# Fitting an antibody to a basic and nonpolar surface on a DNA methyltransferase

This site on a DNA (cytosine-5-)-methyltransferase from Alphaproteobacteria posed a mixed chemical problem. Arginines and lysines, which are costly to strip of water, lay beside prolines and aromatic rings, which are favorable to bury. An antibody Fv had to accommodate both with one set of loops.

Target sequence: MSTDLARKLRRDATDAEMAMWRMLRASQLAGAKFRRQRPLGPYIVDFISFSHRLVIECDGGQHAGSSDDAKRDAWLACQGFRILRFWNHDILTNPEGILTTILAALGSP

Starting Fv: VH: QVQLQESGPGLVKPSETLSLTCTVSGFSDDDFFIHWVRQAPGKGLEWLGVINYDGFIEYNTPFTSRLTISVDTSKNQFSLKLSSVTAADTAVYYCARSDLEGMSHWGQGTLVTVSS VL: EIVLTQSPDFQSVTPKEKVTITCRASQSVSKRLHWYQQKPDQSPKLLIKHASTLLSGIPSRFSGSGSGTDFTLTINSLEAEDAATYYCQQSFQFPYTFGQGTKLEIK

This is the structural model for those sequences.
Amino acid sequence: MSTDLARKLRRDATDAEMAMWRMLRASQLAGAKFRRQRPLGPYIVDFISFSHRLVIECDGGQHAGSSDDAKRDAWLACQGFRILRFWNHDILTNPEGILTTILAALGSP
Amino acid sequence: QVQLQESGPGLVKPSETLSLTCTVSGFSDDDFFIHWVRQAPGKGLEWLGVINYDGFIEYNTPFTSRLTISVDTSKNQFSLKLSSVTAADTAVYYCARSDLEGMSHWGQGTLVTVSS
Amino acid sequence: EIVLTQSPDFQSVTPKEKVTITCRASQSVSKRLHWYQQKPDQSPKLLIKHASTLLSGIPSRFSGSGSGTDFTLTINSLEAEDAATYYCQQSFQFPYTFGQGTKLEIK
């Protein structure tokens, strides 16, 4: 992987996380309080609503193989959490679609 | 400096409801969790459950049918109610604060005796 | 649930000796294992979090190690004030659980 591509992917991840936080902060989505970068068991989750038991993860496509994701997802589900994953590109280019999906999840326990 | 204080009646009759309050002060934000832990005389520590200001609650499995934990955000008070008590519920009851790692701050504890 | 088993249950120890207390988990808890000290008629006090991180104000004679299922609390040169019951506790998953405790007495 070129150094330029790696730098672009890191910038996009930071930008996507900031864009997501701007959508989630200050309880602006259906009154749901989100917290960011929270430890939960063996993991640190990107965004979490404890009251809705909802975890939101920003994904740059460089995450390790599906077995690590499946292990994380199974653990979260075992503790009663739902997880939404969004591609960083989608967060940056389609924020209204992201918002619609999150609002649907917040409305459906 | 964070401080926690348990309060409530020290004597409860069998089959009644044990009710305790934990008052929390000295914090700068609401990003923390309050645990309830009890200790029967001469015995070890038993985790009962946890709550935060966001409405997250978890109970220890044996207590799911009898235990209610709640928060009054206007008073910074966390409450515990344990229904249908027996002599086996006699213990010192603690509240403790954490960030879901270690329990870094503990109240002084309050002894509740279940007796006729 | 995750059962934590401490060893020994009780130990009588001469001052300045090294003391080792173990905690074994029934399944891996990663490094989500914490140690508490409880003196008679006092509330528990957090000594070590995440297996090995010493809390501020705790004497350097205390140390912790381990990961997964096997954990150790060490007191390098025991002092009279260390007479207490010690507990391990996991925060890997709900419900949280404590070990049964290890009581240390000083000769």

All structures and binding effects described here were computed, not measured. Antibody residues are marked heavy or light, the others belong to the target, and numbering runs sequentially along each chain.

In the starting model, heavy D30, D31 and D54 gathered around the target's R35, with heavy D31 also reaching R38, while heavy E58 paired with R53. Heavy F33, F56 and L100 surrounded the target's F50. The light chain met the loop at G41 and P42 and the helical residues W75 and Q79. Each candidate was made from the current lead, initially this design.

## Heavy D99T and heavy E101I

Predicted affinity for heavy D99T with heavy E101I showed a steep decline from the current lead. In CDR-H3, heavy D99 had only grazed R38 and P39, while heavy E101 had rested against P39. The candidate could not be placed reliably, so its contacts were unknown. Replacing both acids with β-branched residues may have weakened attraction to the basic surface or reshaped the loop, but neither mutation could be blamed individually. Both were dropped.

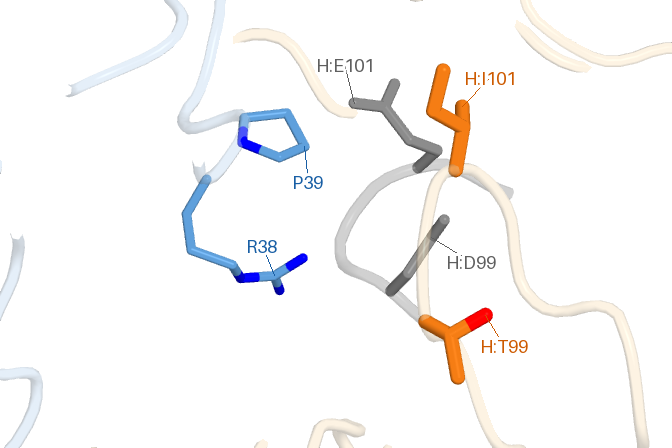
Heavy D99T and E101I are laid onto the earlier pose near target R38 and P39, with old side chains gray, new ones orange and target residues blue. Dashes in these pictures mark polar contacts in a single prediction; the description keeps to bonds found in a majority of the models.

## Heavy F33W

Heavy F33W left computed affinity about level. The phenylalanine in CDR-H1 had lain against F50, and tryptophan did the same, although light R32 lost its packing on G41. The position apparently had room for a larger aromatic ring without profiting from it, and the current lead kept phenylalanine.

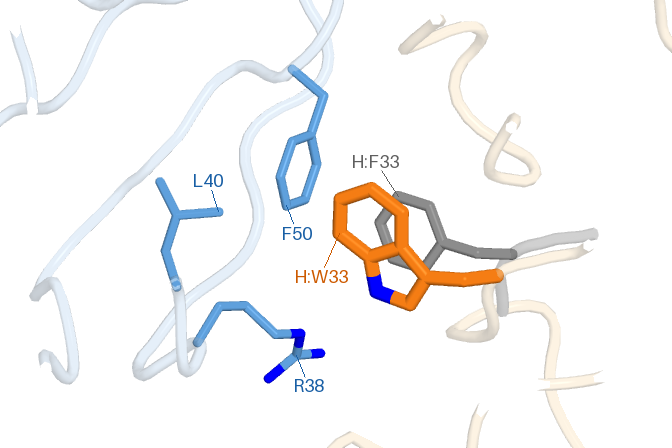
Heavy F33W is shown with target R38, L40 and F50.

## Heavy D31F and heavy D54N

Relative to the current lead, heavy D31F with heavy D54N was predicted to bind far worse. Heavy D31 in CDR-H1 had formed salt bridges with R35 and R38, and heavy D54 in CDR-H2 had also paired with R35. No dependable pose emerged for the candidate. Asparagine preserves roughly the shape of aspartate, but neither it nor phenylalanine carries a charge, so lost pairing with the arginines was a plausible cause. The pair was set aside.

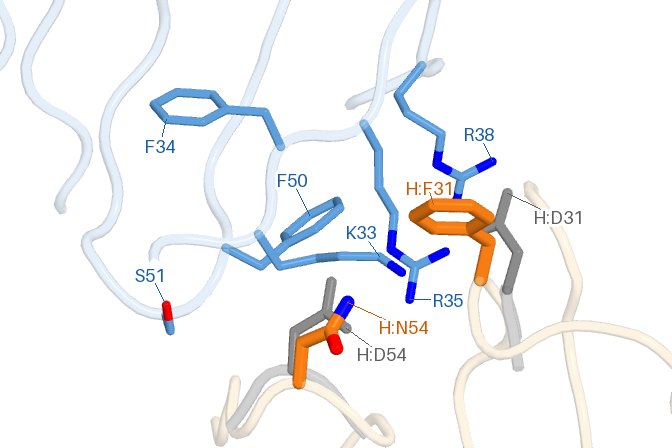
Heavy D31F and D54N are overlaid on the earlier pose beside target K33, F34, R35, R38, F50 and S51.

## Heavy F56H and heavy L100Y

Judged against the current lead, heavy F56H with heavy L100Y conferred greatly diminished predicted binding. Heavy F56 in CDR-H2 had nestled against F50, R53 and F81, and heavy L100 had reached F50 from CDR-H3. The new arrangement was too uncertain to read. A smaller, more polar histidine might have covered this patch poorly, or tyrosine might have crowded it. Neither mutation was kept.

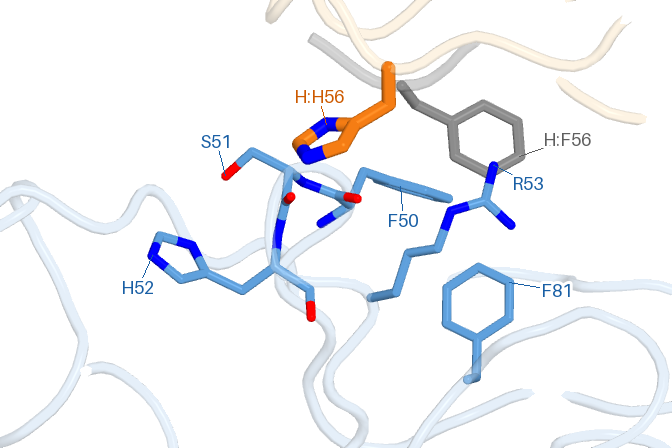
Heavy F56H is superimposed on the earlier pose with target F50, S51, H52, R53 and F81.

## Heavy F33W and light F94Y

Modelled engagement of the target waned with heavy F33W and light F94Y. Heavy F33 had contacted F50, and light F94 in CDR-L3 had made a backbone hydrogen bond to Q79, but the candidate gave no trustworthy pose for comparison. Since heavy F33W alone had been neutral, suspicion fell on the tyrosine or on the combination. A backbone bond did not readily explain sensitivity to an added ring hydroxyl. The current lead stood.

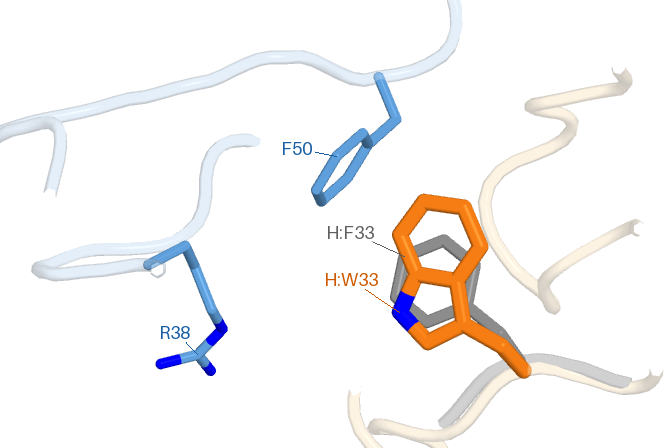
Heavy F33W appears beside target R38 and F50.

## Heavy D31G and heavy D54Q

Heavy D31G with heavy D54Q brought a large decline in predicted affinity and was discarded. The carboxylates that had served R35 and R38 were again removed, and again no reliable complex resulted. Position 31 of the heavy chain had now been tried with both a bulky ring and no side chain, each beside a neutral amide at heavy 54. That suggested lost charge as the common cause, without showing which aspartate mattered more.

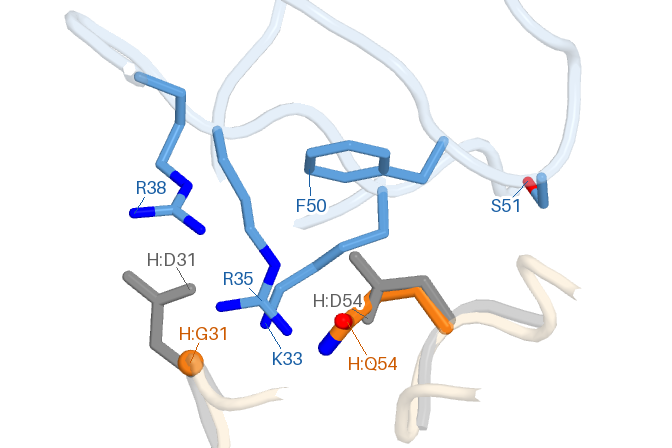
Heavy D31G and D54Q are laid onto the earlier pose near target K33, R35, R38, F50 and S51.

## Heavy N52W and heavy D54L

Computed affinity was sharply down for heavy N52W with heavy D54L. Within CDR-H2, heavy N52 had just brushed F50, while heavy D54 had held its salt bridge to R35. The candidate's contacts could not be established. Leucine could not replace the ion pair, and tryptophan may have needed more space than the small amide had occupied. Neither went forward.

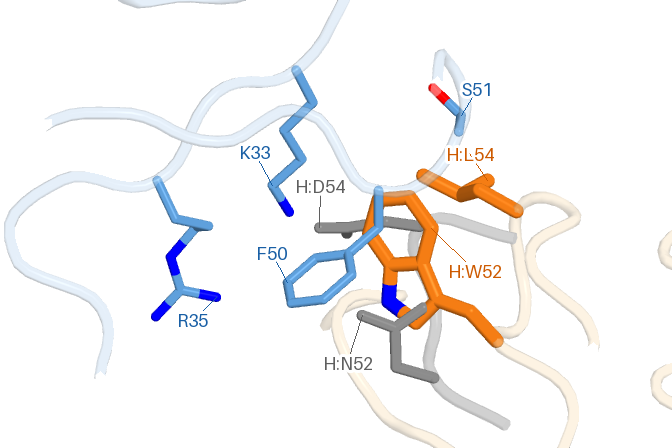
Heavy N52W and D54L are shown with target K33, R35, F50 and S51.

## Heavy F33L and light Q93E

Relative to the current lead, heavy F33L with light Q93E was expected to bind much more weakly. Heavy F33 had leaned on F50, and light Q93 in CDR-L3 had made only glancing contact with W75 and Q79. With no credible new pose, the explanation stayed tentative: leucine gave up a flat aromatic face, while glutamate may have put a charge where it had no partner. Both mutations were left behind.

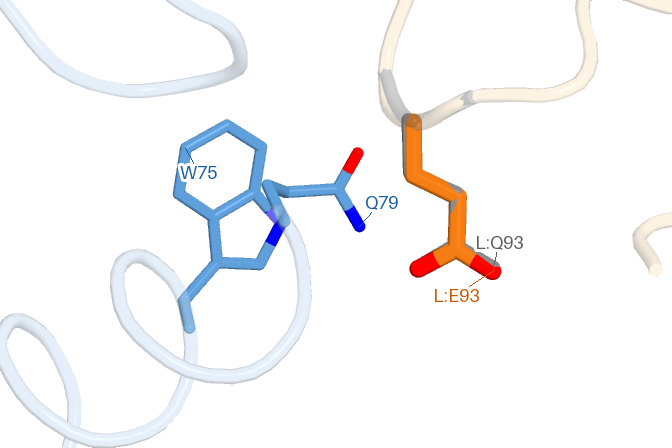
Light Q93E is overlaid on the earlier pose next to target W75 and Q79.

## Heavy L100M and heavy S104D

Judged against the current lead, heavy L100M with heavy S104D conferred improved predicted binding. Leucine had touched F50, whereas the more flexible methionine settled on P39 in a target strand. Heavy 104, also in CDR-H3, made no lasting target contact as either serine or aspartate. Elsewhere, heavy D31 gained packing against R38, as did heavy D54 against R35.

The added acid may have complemented the basic surface from a distance or adjusted the loop, but its effect could not be separated from that of methionine. This candidate became the current lead.

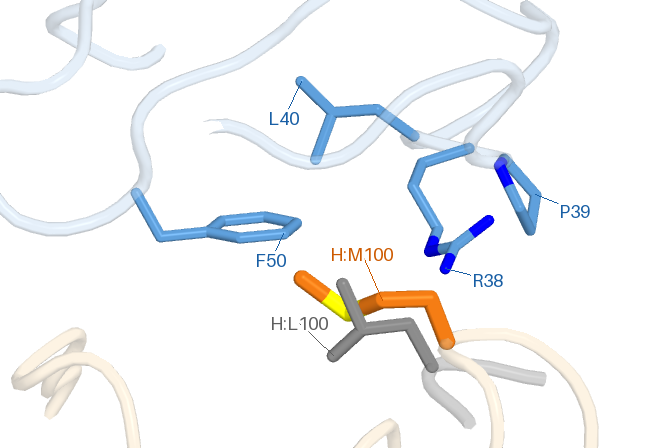
Heavy L100M is shown among target R38, P39, L40 and F50.

## Heavy M100L and light K31S

Modelled engagement intensified with heavy M100L and light K31S. The restored leucine returned from P39 to F50, and heavy D30 lost a salt bridge to the target's K33. Light 31 in CDR-L1 had no persistent contact before or after, so the contacts did not explain the gain. Removing a lysine might have eased repulsion from the basic site.

This candidate became the current lead, differing from the start only by heavy S104D and light K31S. Methionine had therefore not been needed to improve on the start, and both remaining mutations made the Fv more negative.

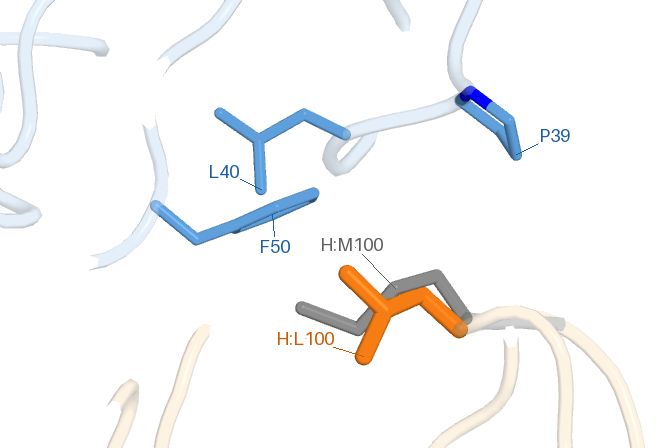
Heavy M100L appears with target P39, L40 and F50.

## Heavy I57R

Predicted affinity for heavy I57R showed no real departure from the current lead. This CDR-H2 residue made a backbone hydrogen bond to R53 as either isoleucine or arginine. The interaction seemed indifferent to the side chain, and an added positive charge was evidently not harmful everywhere. Isoleucine was retained.

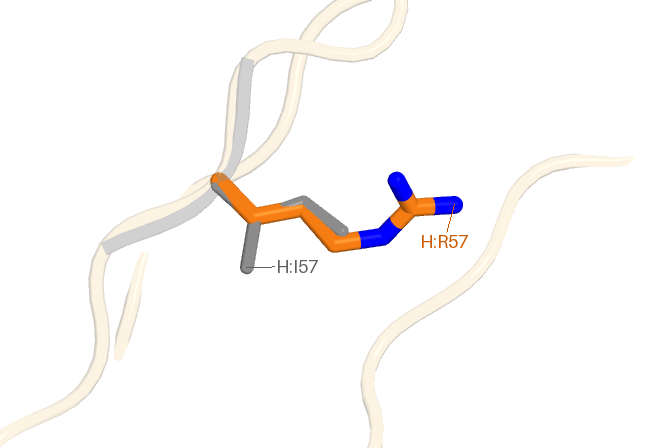
Heavy I57R is shown with no target residue near enough to draw.

## Heavy N52W

Heavy N52W on its own sent computed affinity far down. Asparagine had sat at the edge of F50, and with tryptophan no convincing pose was found. The likeliest reading was that the indole did not fit, since slight contact need not mean spare room. This mutation could also have sufficed for the earlier loss alongside heavy D54L, although the background had since changed. The current lead kept asparagine.

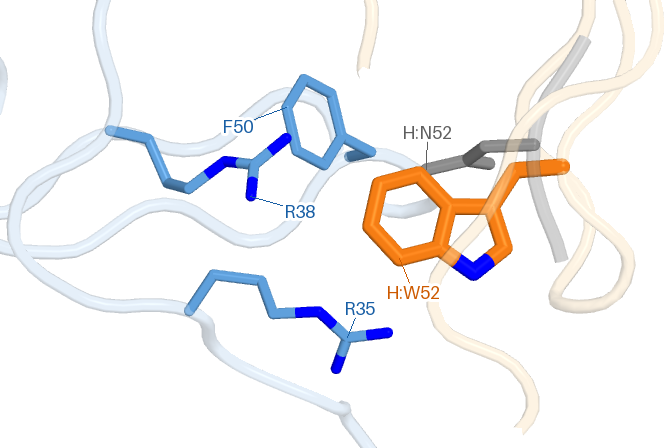
Heavy N52W is shown near target R35, R38 and F50.

## Light R32F

Relative to the current lead, light R32F was predicted to bind far better. The CDR-L1 arginine had hydrogen-bonded to the backbone of G41 and lain against G41 and P42. Phenylalanine gave up that bond and packed against P42, Y43 and W75, where a loop, a strand and a helix came together. Proline and aromatic rings are natural partners for a phenyl group, which probably covered them without the cost of desolvating a charge.

The changes spread further: light H50 gained contact with P42, heavy N52 closed onto F50, and heavy D99 formed a salt bridge with R38. This candidate became the current lead.

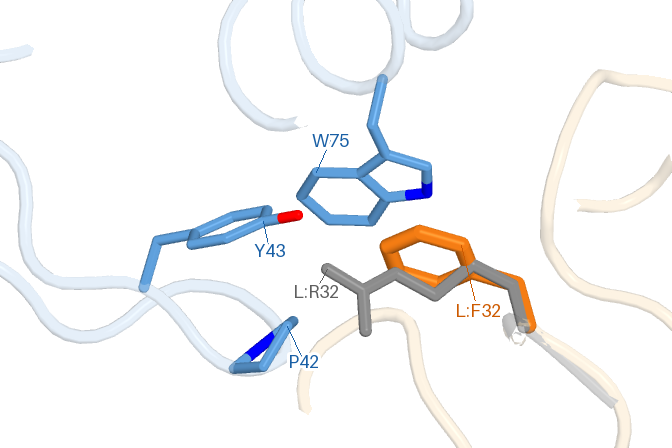
Light R32F is shown with target P42, Y43 and W75, with the old binder laid onto the new pose.

## Light S30D

Judged against the current lead, light S30D conferred no appreciable change in predicted binding. The CDR-L1 serine had made no stable contact, and aspartate only skimmed the target's K71. Opposite charges meeting loosely at the rim probably remained too well solvated to contribute much. The mutation was not adopted.

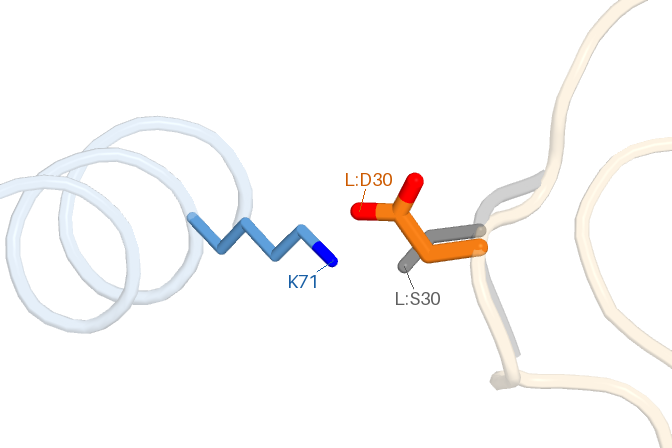
Light S30D appears beside target K71.

## Heavy D99M

Modelled engagement persisted essentially unchanged with heavy D99M. Methionine surrendered the salt bridge to R38 and packed on P39, while the main-chain hydrogen bond with G41 survived. Heavy D31 lost its packing and salt bridge with R35 and its backbone hydrogen bond to R38, but gained contact with P39. Heavy D30 picked up a backbone hydrogen bond to R38, and light S31 bonded to K71.

These exchanges appeared to cancel, so a charge at heavy 99 was dispensable in this background. The current lead nonetheless kept aspartate.

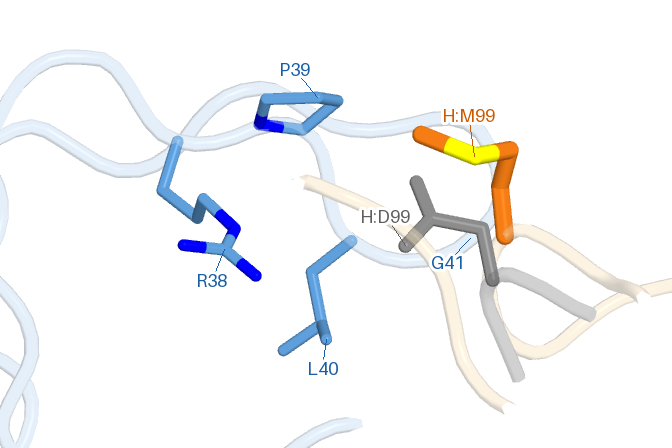
Heavy D99M is shown along target R38, P39, L40 and G41.

## Light F32Y

Predicted affinity for light F32Y stayed close to that of the current lead. Tyrosine preserved the packing on P42, Y43 and W75, added contact with K71 and hydrogen-bonded to Y43, while light S31 also gained a hydrogen bond to K71. The ring seemed to supply the benefit, with the new polar bonds perhaps only repaying those lost to water. Phenylalanine stayed.

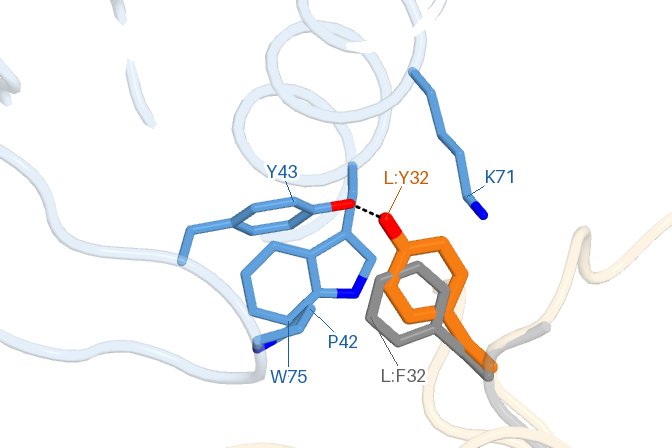
Light F32Y is shown with target P42, Y43, K71 and W75.

## What the target favored in a binder

The best design overall was the light R32F candidate, which also carried heavy S104D and light K31S. It was predicted to bind far better than the start, with a confidently modelled interface.

Final Fv: VH: QVQLQESGPGLVKPSETLSLTCTVSGFSDDDFFIHWVRQAPGKGLEWLGVINYDGFIEYNTPFTSRLTISVDTSKNQFSLKLSSVTAADTAVYYCARSDLEGMDHWGQGTLVTVSS VL: EIVLTQSPDFQSVTPKEKVTITCRASQSVSSFLHWYQQKPDQSPKLLIKHASTLLSGIPSRFSGSGSGTDFTLTINSLEAEDAATYYCQQSFQFPYTFGQGTKLEIK

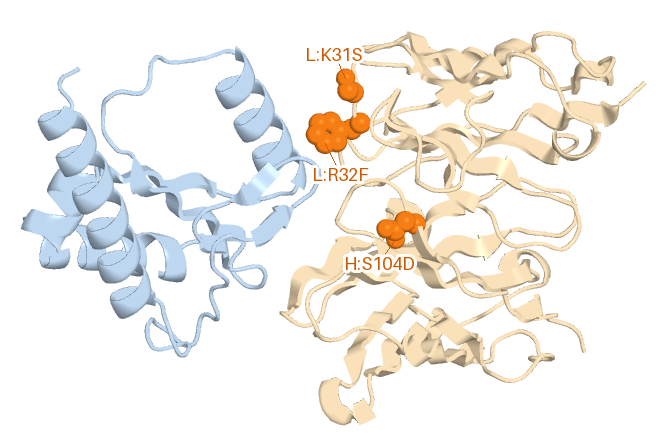
The final complex is shown with the target pale blue, the binder pale orange and side chains that differ from the start as orange spheres.

The predictions most clearly favored an aromatic ring at light 32, either phenylalanine or tyrosine, against the target's P42, Y43 and W75. They also favored acids facing the basic cluster of K33, R35 and R38, served in the final model by heavy D30, D31 and D54, with heavy E58 paired separately to R53. Of these acids, only heavy D31 and D54 were mutated, and always together.

Nonpolar coverage came from heavy F33 on L40 and F50, heavy F56 on F50, R53 and F81, and heavy L100, now on L40 and W75. The favored designs kept aromatics at heavy 33 and 56, leucine or methionine at heavy 100, and the compact asparagine at heavy 52. They also kept CDR-L3 intact against the target's W75, C78 and Q79. Away from direct contact, heavy D104 and light S31 were favored as a pair.

The predictions argued against tryptophan at heavy 52 and against neutralizing heavy 31 and 54 together. Paired losses also counselled caution with heavy D99T and E101I, heavy F56H and L100Y, heavy F33L and light Q93E, and heavy F33W and light F94Y. Heavy 57 and 99 each tolerated a very different side chain when their backbone hydrogen bonds survived, while extra polar contacts near the target's K71 brought no predicted advantage.